# Fitting an antibody to an Rv0428c-like SH3 domain

The surface this antibody covers is a patch of short beta strands and an arginine-bearing turn between two of them. It belongs to a histone acetyltransferase Rv0428c-like SH3 domain-containing protein, of which the sequence here may be one domain. All structures are computer models, and every effect on binding is predicted from them rather than measured.

The target: MTMPGHLPAGLAPGMRVVIRYLVSPGGSATDALGVLLSRDEHRCAVETRRGPVTIDLSAIVAAKQVPPPPERRRAPRPGTADGSSTGGV

The starting antibody Fv: VH: EVQLVESGGVVVQPGGSLRLSCAASGFSLSSYTMSWVRQAPGKGLEWVSLISPTGSYIYYADSVKGRFTISRDNSKNSLYLQMSSLRAEDTALYYCASYTFEVIKGQLYYKEVWGKGTTVTVSS VL: DIQMTQSPSSLSASVGDRVTITCQASQVVDDELNWYQQKPGKAPKLLIYDATSLQTGVPSRFSGSGSGTDFTFTISSLQPEDIATYYCQQDYDDPRTFGPGTKVDIK

Structure prediction before any mutation:
Amino acid sequence: MTMPGHLPAGLAPGMRVVIRYLVSPGGSATDALGVLLSRDEHRCAVETRRGPVTIDLSAIVAAKQVPPPPERRRAPRPGTADGSSTGGV
Amino acid sequence: EVQLVESGGVVVQPGGSLRLSCAASGFSLSSYTMSWVRQAPGKGLEWVSLISPTGSYIYYADSVKGRFTISRDNSKNSLYLQMSSLRAEDTALYYCASYTFEVIKGQLYYKEVWGKGTTVTVSS
Amino acid sequence: DIQMTQSPSSLSASVGDRVTITCQASQVVDDELNWYQQKPGKAPKLLIYDATSLQTGVPSRFSGSGSGTDFTFTISSLQPEDIATYYCQQDYDDPRTFGPGTKVDIK
């Protein structure tokens, strides 16, 4: 969607995002999925299932807003381990 | 210096209430998941509760659900645990712990800080 | 809840010995398995995360291996400062759970 090493200007804190970033030199990409916590000129932070991840923009290869996760039929207890989704709807 | 300092642990009767506090210094809690971990005398470690940076994700162990409430105040750089209906099995050293991940130049770094703990004793 | 077991519950070894501790999860936890060291009177200290990743500042004599349900923690050459209790801990599912610990002493 956008140029590598940049976070699209339309992504704001509070939005649910997926940010694809490079891991290790010459390595594969992986995703940070969750709520965008913050952003500045150099870094952004995403609240993922396993915890918050702060990412240098230089490591980003793609980023976009994603829909909310499907809502569960009954509200789960806080702390459901998958963090990103508590059920399929 | 980076540290977490817990306070509020005392001796309390069964059925009583108690509020634990944890203050961070040398770093901002705002980008950290915070948790309470306890250790009963001579026993292992148990995650009691955790709270995400925004408070949108909160977890309680089944043993404390409905009796304990975790909260954070990022403007005061502090974490809290409100405990009620205390039982003898809640007797433990309570640690405040924090963690976050950072990706810098394609390298993943894990950051973790623990306090020294505060002792809660539930005894008649 | 995912229950964790560890073996042995305690051990004594000589300085320089290779020490191996095993950990088993009651369900698959992929590689979301951490190892902590706790010295008497101190908070736990993370040594290994995600089964095999060495935490910054941790000596290379510590290592971890395994995936799924069966995990191993190794001290390649035991040092006097390694006297502690070692815990495995899964963070695949909440509640995050610790193993019962393995106490390591020097003979």
């Amino acid at each position: 969607m956008t140029m590598p090493g940049h976070l699209p200007a339309g992504l704001a804190p509070g939005m649910r995002v997926v940010i694809r970033y490079l891991v290790s030199p010459g390595g594969s990409a992986t995703d940070a999925l969750g709520v965008l916590l913050s952003r500045d000129e150099h870094r952004c932070a995403v609240e993922t299932r396993r915890g918050p991840v702060t990412i240098d923009l230089s490591a980003i290869v793609a980023a976009k807003q994603v829909p909310p996760p499907p809502e569960r039929r009954r509200a789960p207890r806080p702390g459901t381990a998958d963090g990103s989704s508590t059920g399929g709807v | 210096e980076v540290q977490l300092v817990e306070s509020g642990g005392v001796v309390v009767q069964p059925g009583g209430s108690l509020r634990l506090s944890c203050a961070a210094s040398g770093f901002s809690l705002s980008s950290y998941t915070m948790s309470w971990v306890r250790q009963a005398p001579g026993k292992g470690l148990e995650w009691v509760s955790l709270i995400s940076p925004t408070g949108s994700y909160i977890y309680y162990a089944d043993s404390v659900k409905g009796r304990f409430t975790i909260s954070r105040d990022n403007s005061k750089n502090s974490l809290y645990l409100q405990m009620s209906s205390l039982r003898a099995e809640d007797t433990a050293l309570y640690y405040c712990a924090s963690y976050t991940f950072e990706v810098i130049k394609g390298q993943l770094y894990y950051k973790e800080v623990w306090g020294k703990g505060t002792t809660v004793t539930v005894s008649s | 809840d995912i229950q964790m077991t560890q073996s042995p519950s305690s051990l004594s070894a000589s300085v320089g010995d290779r020490v191996t501790i095993t950990c088993q999860a009651s369900q698959v936890v992929d590689d979301e398995l951490n190892w902590y060291q706790q010295k008497p009177g101190k908070a736990p200290k993370l040594l290994i995360y995600d089964a095999t990743s060495l935490q910054t500042g941790v000596p290379s004599r510590f290592s971890g291996s395994g995936s799924g349900t069966d995990f191993t923690f190794t001290i390649s050459s035991l040092q006097p400062e390694d006297i502690a209790t070692y815990y495995c801990q899964q963070d695949y599912d909440d509640p995050r759970t610790f193993g019962p610990g393995t106490k390591v002493d020097i003979k």

Binder residues carry H: or L: for the heavy or light chain, each numbered sequentially, while target residues have no prefix. At the start, CDR-H3 pairs its backbone with the target's P52–D56 strand, CDR-H2 hydrogen-bonds to E47, and three light-chain acids form salt bridges with R50. Each trial modifies the template, the best design so far.

1. How does H:Y57E/H:F101L/L:E32Q change affinity for the target? It probably lowers it. H:E57 finds a salt bridge with R72 where the tyrosine had no steady contact, and H:L101 keeps the phenylalanine's backbone bonds and packing on V53. But L:Q32 leaves R50 for S85, and in the shifted pose L:D50, L:D91 and H:Y99 also lose their bonds to R50. Releasing that arginine may cost more than the new contacts repay.

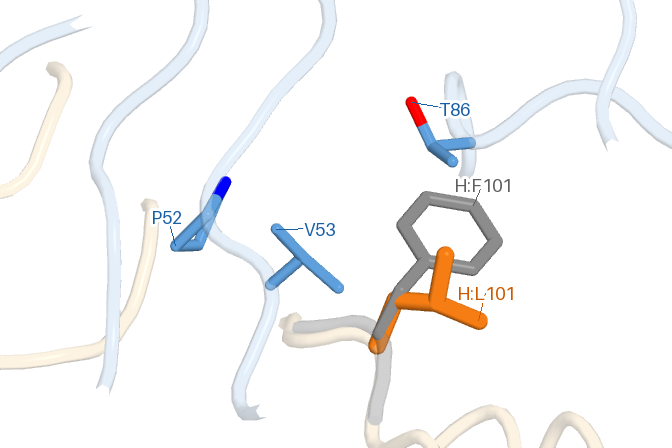
H:F101L near P52, V53 and T86, with the old binder laid onto the new pose; in the close-ups, old side chains are gray, new ones orange and target residues blue. Only one of the repeated predictions is pictured each time, with dashes for its possible hydrogen bonds; the description keeps to bonds found in a majority of the models.

2. Would H:E102T/H:G106L strengthen the binder's grip? No, the predicted grip is much weaker. In the template, H:E102 forms a salt bridge with R43 and H:G106 bonds backbone to backbone with S24. The variant has no reliable docking position, so the contacts cannot explain the drop or assign it to either substitution.

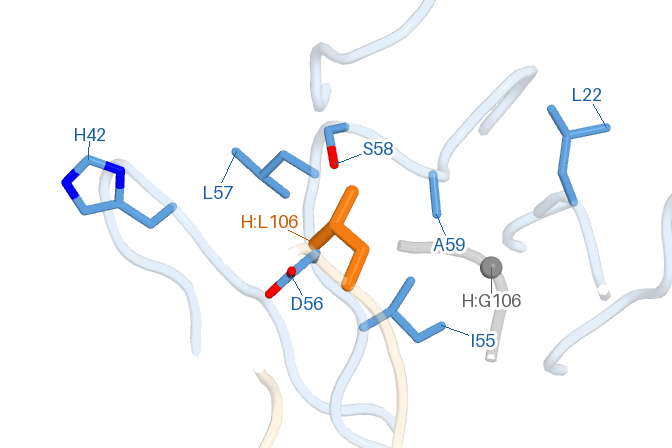
H:G106L laid onto the template's pose, among L22, H42 and I55–A59.

3. Is H:Y99L/H:E102Q/L:E32G positive, negative or null for affinity? Strongly negative, most likely. Leucine has no hydroxyl to reproduce the H:Y99 bond to the backbone of R50, and glutamine and glycine remove the charges that paired with R43 and R50. No convincing complex emerges, perhaps because three polar links go at once.

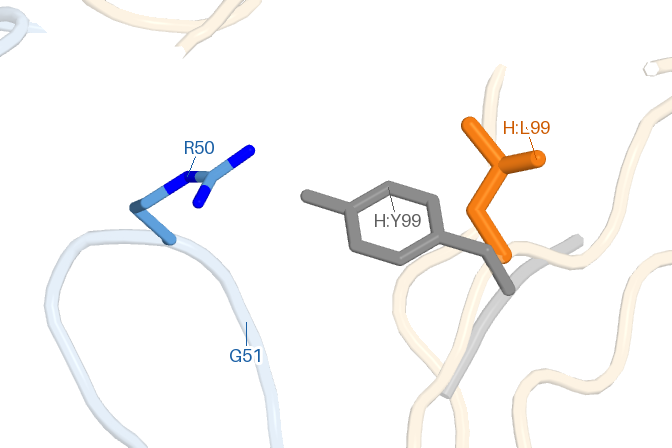
H:Y99L laid onto the template's pose, beside R50 and G51.

4. Is the H:P53F/H:T100I/L:D94L variant a weaker or stronger partner? Far weaker, the models suggest, and its placement is uncertain. H:P53 normally nestles against L37, E47 and P52, where phenylalanine may be too bulky. Isoleucine lacks the hydroxyl that suits H:T100 to bonding with the backbone of P52. L:D94 has no steady contact to lose.

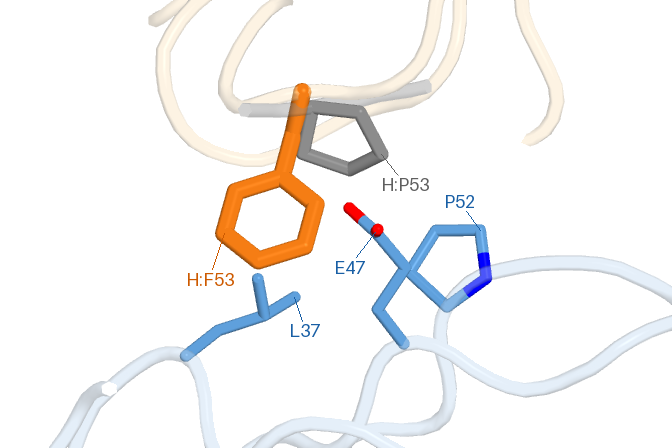
H:P53F laid onto the template's pose, against L37, E47 and P52.

5. What does H:E102T/H:Y110K do to the interaction? It is predicted to tighten it, and this variant becomes the template. H:T102 gives up the R43 salt bridge and only grazes R43 and T54, while neither residue at H:110 touches the target steadily. The pose shifts, but these contacts do not explain the gain. They do suggest that the R43 bridge is dispensable, and that H:E102T alone does not account for trial 2.

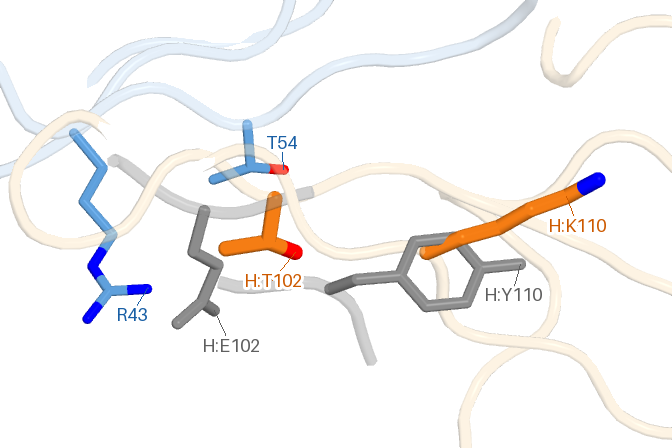
H:E102T and H:Y110K, shown with R43 and T54.

6. Does H:P53F/H:T102S/L:E32N make this a weaker binder? Yes, it is expected to be much weaker, and it finds no dependable pose. Asparagine cannot keep the salt bridges that L:E32 now makes with both R50 and R77, and serine trims a side chain that hardly reaches the target. H:P53F appears in a second large loss, which fits crowding near L37 and P52 without proving it.

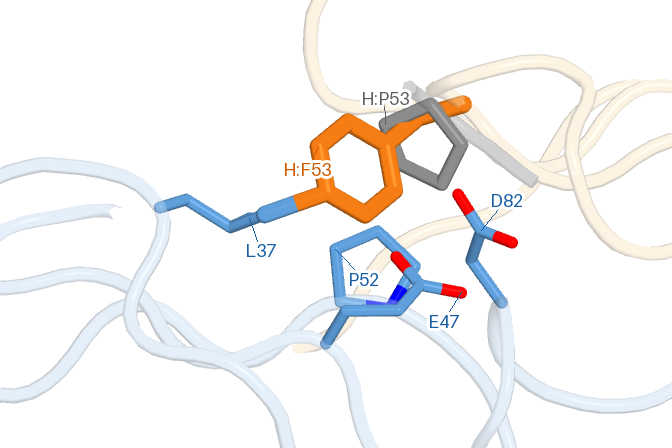
H:P53F shown with L37, E47, P52 and D82.

7. How does H:T33D/H:T100I/H:T102I change affinity? It probably lowers it sharply, leaving no trustworthy complex to inspect. H:T33 only brushes G51 and P52, which offer an aspartate no positive partner. The two isoleucines replace hydroxyls with hydrocarbon, minor in contact terms at H:102 but again removing the group likely to bond H:100 to P52.

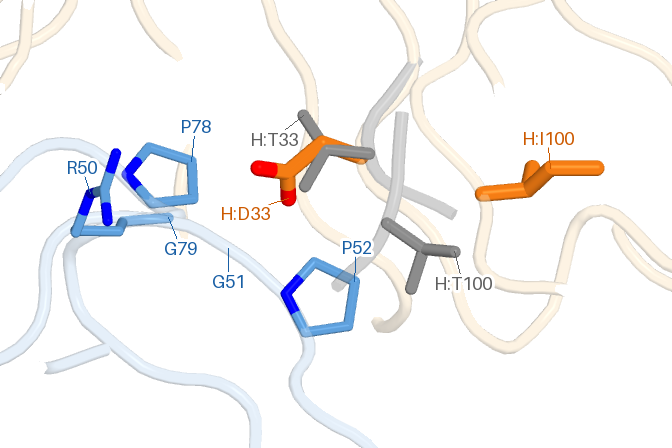
H:T33D and H:T100I laid onto the template's pose, near R50–P52, P78 and G79.

8. Would H:L50F/H:G106A/L:D94W strengthen the grip? No, the modelled grip weakens greatly. H:A106 keeps the backbone bond to S24 and adds packing on L22, but H:F50 loses the leucine's contact with P78, and L:W94 merely skims R49. As the binder shifts, H:T100 loses its bond to P52, and H:F101 and L:E32 stop packing on R50. The two large rings may displace the binder while gaining little themselves.

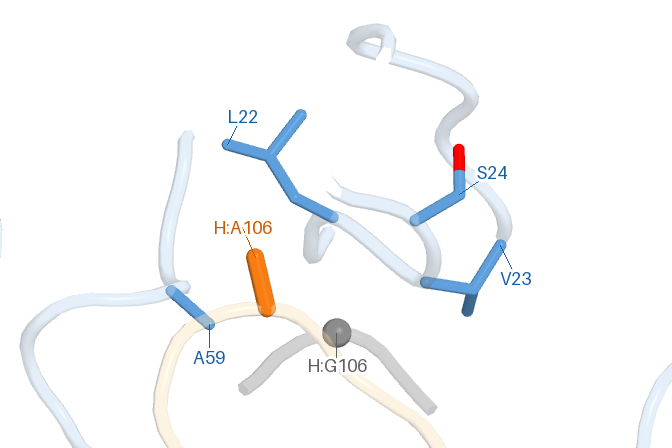
H:G106A beside L22, V23, S24 and A59.

9. Is H:G106L/L:E32K positive, negative or null for affinity? Positive, most likely, and both substitutions join the template. H:L106 trades glycine's backbone bond to S24 for packing on L22, S24, P25 and A59, a largely nonpolar patch that suits leucine. L:K32 still packs on R50, though like charges now sit close together, and the L:D50 salt bridge also disappears. In the new pose, H:Y57 packs on E47, and H:S35 and H:W47 bond to the backbone of V89. The added contacts plausibly outweigh the lost charge pairs. Both halves of trial 2 are now in the template, so their effects seem to depend on context.

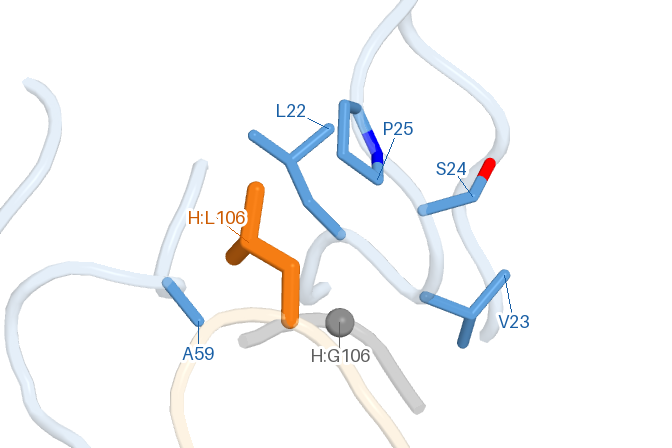
H:G106L against L22–P25 and A59.

10. Is the H:Y57Q/L:Q89Y variant a weaker or stronger partner? Much weaker, by prediction. The H:Y57 ring now lies across E47, T48 and R49, and glutamine keeps no steady contact there. L:Y89 preserves a bond to the backbone of G88 and adds packing on G88 and V89. Yet the pose moves, breaking the H:T100 bond to P52 and a salt bridge between L:D93 and R77. Extra contact with the target's tail seems a poor exchange for these losses.

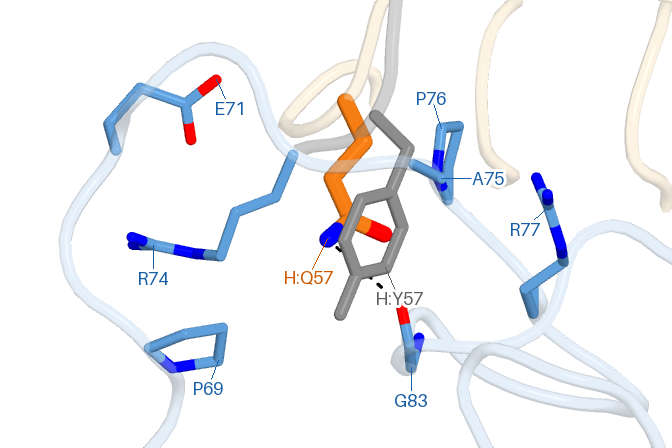
H:Y57Q with the old binder laid onto the new pose, shown with P69, E71, R74–R77 and G83.

11. What does H:S35Y/L:D91Q do to the interaction? It is predicted to loosen it considerably. L:D91 holds R50 by a salt bridge and a backbone bond and also engages G87 and G88, whereas neutral L:Q91 scarcely touches R50. Tyrosine loses the small serine's bond to V89 and finds no replacement. The binder shifts, and H:Y57 comes off E47 and R49. The acid may matter especially with L:K32 also near R50, though the two substitutions cannot be separated.

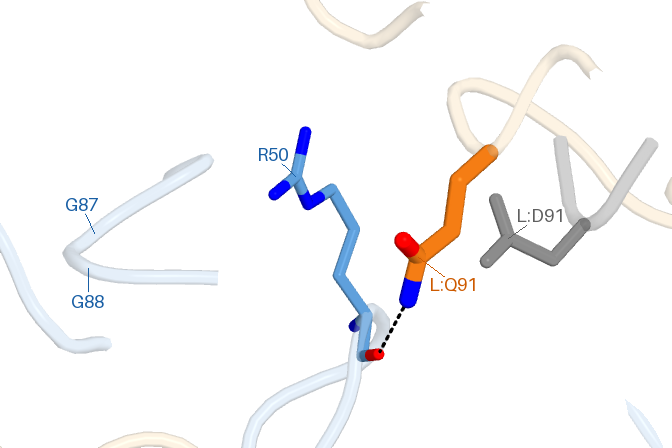
L:D91Q near R50, G87 and G88.

12. Does H:S31G/H:K111T/L:D50Q make this a weaker binder? No, a stronger one according to the models, and it takes over as the template. L:D50, already parted from R50, only grazes S85, while glutamine bonds to the backbone of G88. Its longer, neutral amide may suit this uncharged tail better. H:31 barely meets P52 before or after, and H:111 has no steady contact either way. The pose adjusts so that H:Y99 packs on R50, H:F101 on V89 and H:L108 on G88, while H:S35 and H:W47 release V89.

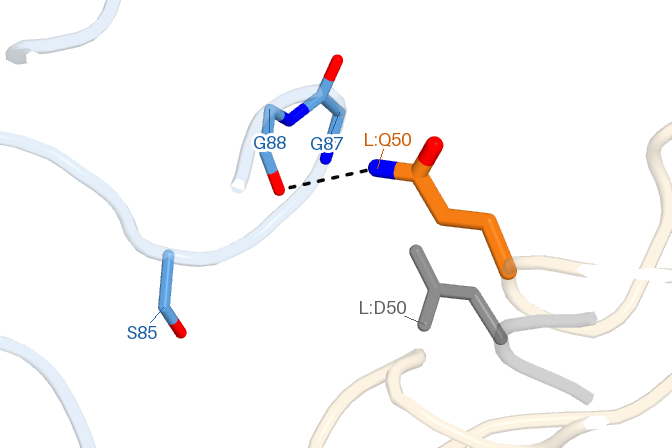
L:D50Q beside S85, G87 and G88.

13. How does H:Y99S/H:T100I/H:V103A change affinity? It probably lowers it a great deal, and no credible pose results. All three sit where CDR-H3 meets the target's turn and strand. Serine is too short to copy the tyrosine's packing on R50 and G51, isoleucine again removes the H:T100 hydroxyl, and alanine offers less than valine to Y21 and I55. Any of these could undermine the pairing.

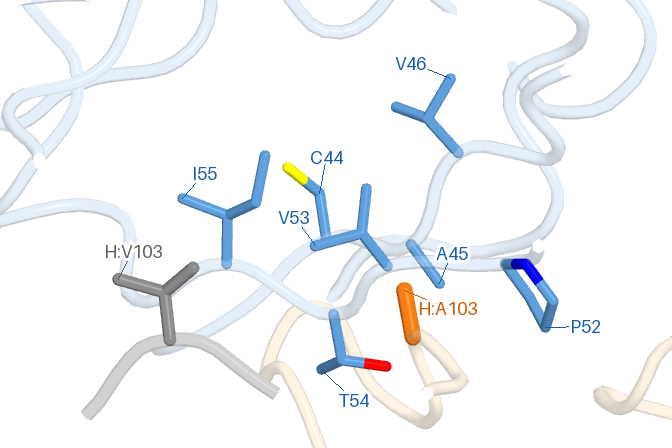
H:V103A laid onto the template's pose, near C44–V46 and P52–I55.

14. Would H:Y57D/H:L108F strengthen the grip? No, the computed grip is far weaker. Aspartate replaces the ring's packing on E47–R49 with a negative charge close to E47, a likely repulsion. H:F108 only brushes Y21, S85 and T86, where leucine packed on G88 and V89. The shifted binder regains the H:S35 and H:W47 bonds to V89, but H:Y99 stops packing on R50, H:F101 on V89 and H:V103 on I55.

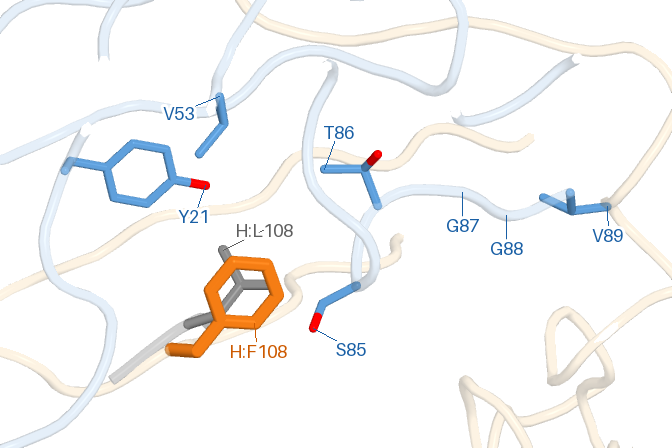
H:L108F shown with Y21, V53 and S85–V89.

15. Is H:P53L/H:L106F/H:L108Q positive, negative or null for affinity? Very negative, most likely. H:L53 and H:F106 keep their predecessors' packing and add backbone bonds to E47 and S24, respectively. H:Q108 swaps packing on G88 and V89 for a hydrogen bond to Y21. Elsewhere, H:Y57 leaves E47 and T48, and L:D31 leaves T86. Lost packing may outweigh the new bonds, but the contacts do not fully explain so large a drop.

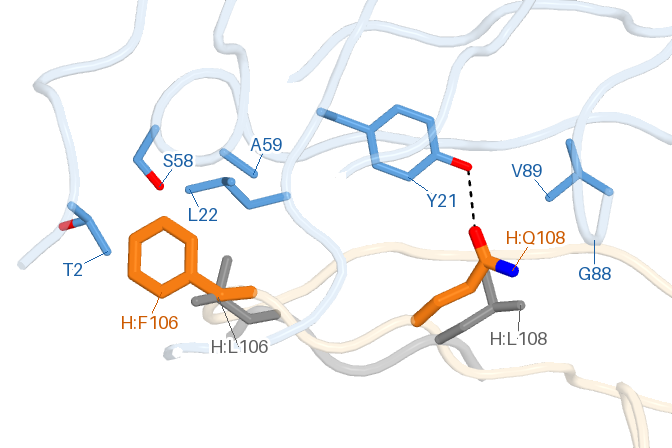
H:L106F and H:L108Q among T2, Y21, L22, S58, A59, G88 and V89.

The best design overall comes from trial 12 and carries H:S31G/H:E102T/H:G106L/H:Y110K/H:K111T/L:E32K/L:D50Q. It is predicted to bind far better than the start, with a confidently modelled interface.

Its sequence: VH: EVQLVESGGVVVQPGGSLRLSCAASGFSLSGYTMSWVRQAPGKGLEWVSLISPTGSYIYYADSVKGRFTISRDNSKNSLYLQMSSLRAEDTALYYCASYTFTVIKLQLYKTEVWGKGTTVTVSS VL: DIQMTQSPSSLSASVGDRVTITCQASQVVDDKLNWYQQKPGKAPKLLIYQATSLQTGVPSRFSGSGSGTDFTFTISSLQPEDIATYYCQQDYDDPRTFGPGTKVDIK

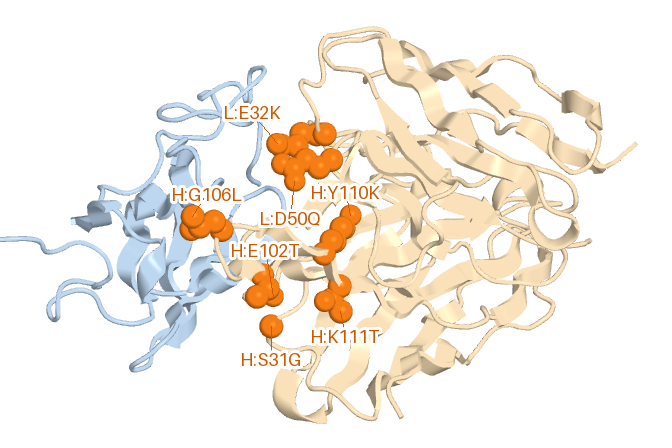
The final complex, with the target pale blue, the binder pale orange and the side chains that differ from the start as orange spheres.

So what does this target want? No substitution is tested alone, so each preference is an inference. The predictions favor a CDR-H3 paired with the P52–T54 backbone through H:F101 and H:V103, with tyrosine at H:99 against R50 and threonine at H:100 bonding to P52. Medium-sized nonpolar side chains suit the flanks: valine at H:103 for Y21 and I55, leucine at H:106 for L22 and A59, and leucine at H:108 for G88 and V89.

Around E47, they favor small hydroxyl residues at H:52, H:54 and H:56, a compact proline at H:53 and a tyrosine ring at H:57. In the light chain, L:Y92, L:D93 and L:R96 hold R49 and R50, while L:D31, L:K32 and L:Q50 bond to the tail's backbone, though tail contacts vary between poses.

The predictions disfavor variants that add bulk at H:53, put isoleucine at H:100, replace H:Y57 with an acid or amide, or neutralize L:D91. Salt bridges need not all be kept, since the favored design gives up those from H:102, L:32 and L:50 while preserving the strand pairing and extending the packing around it.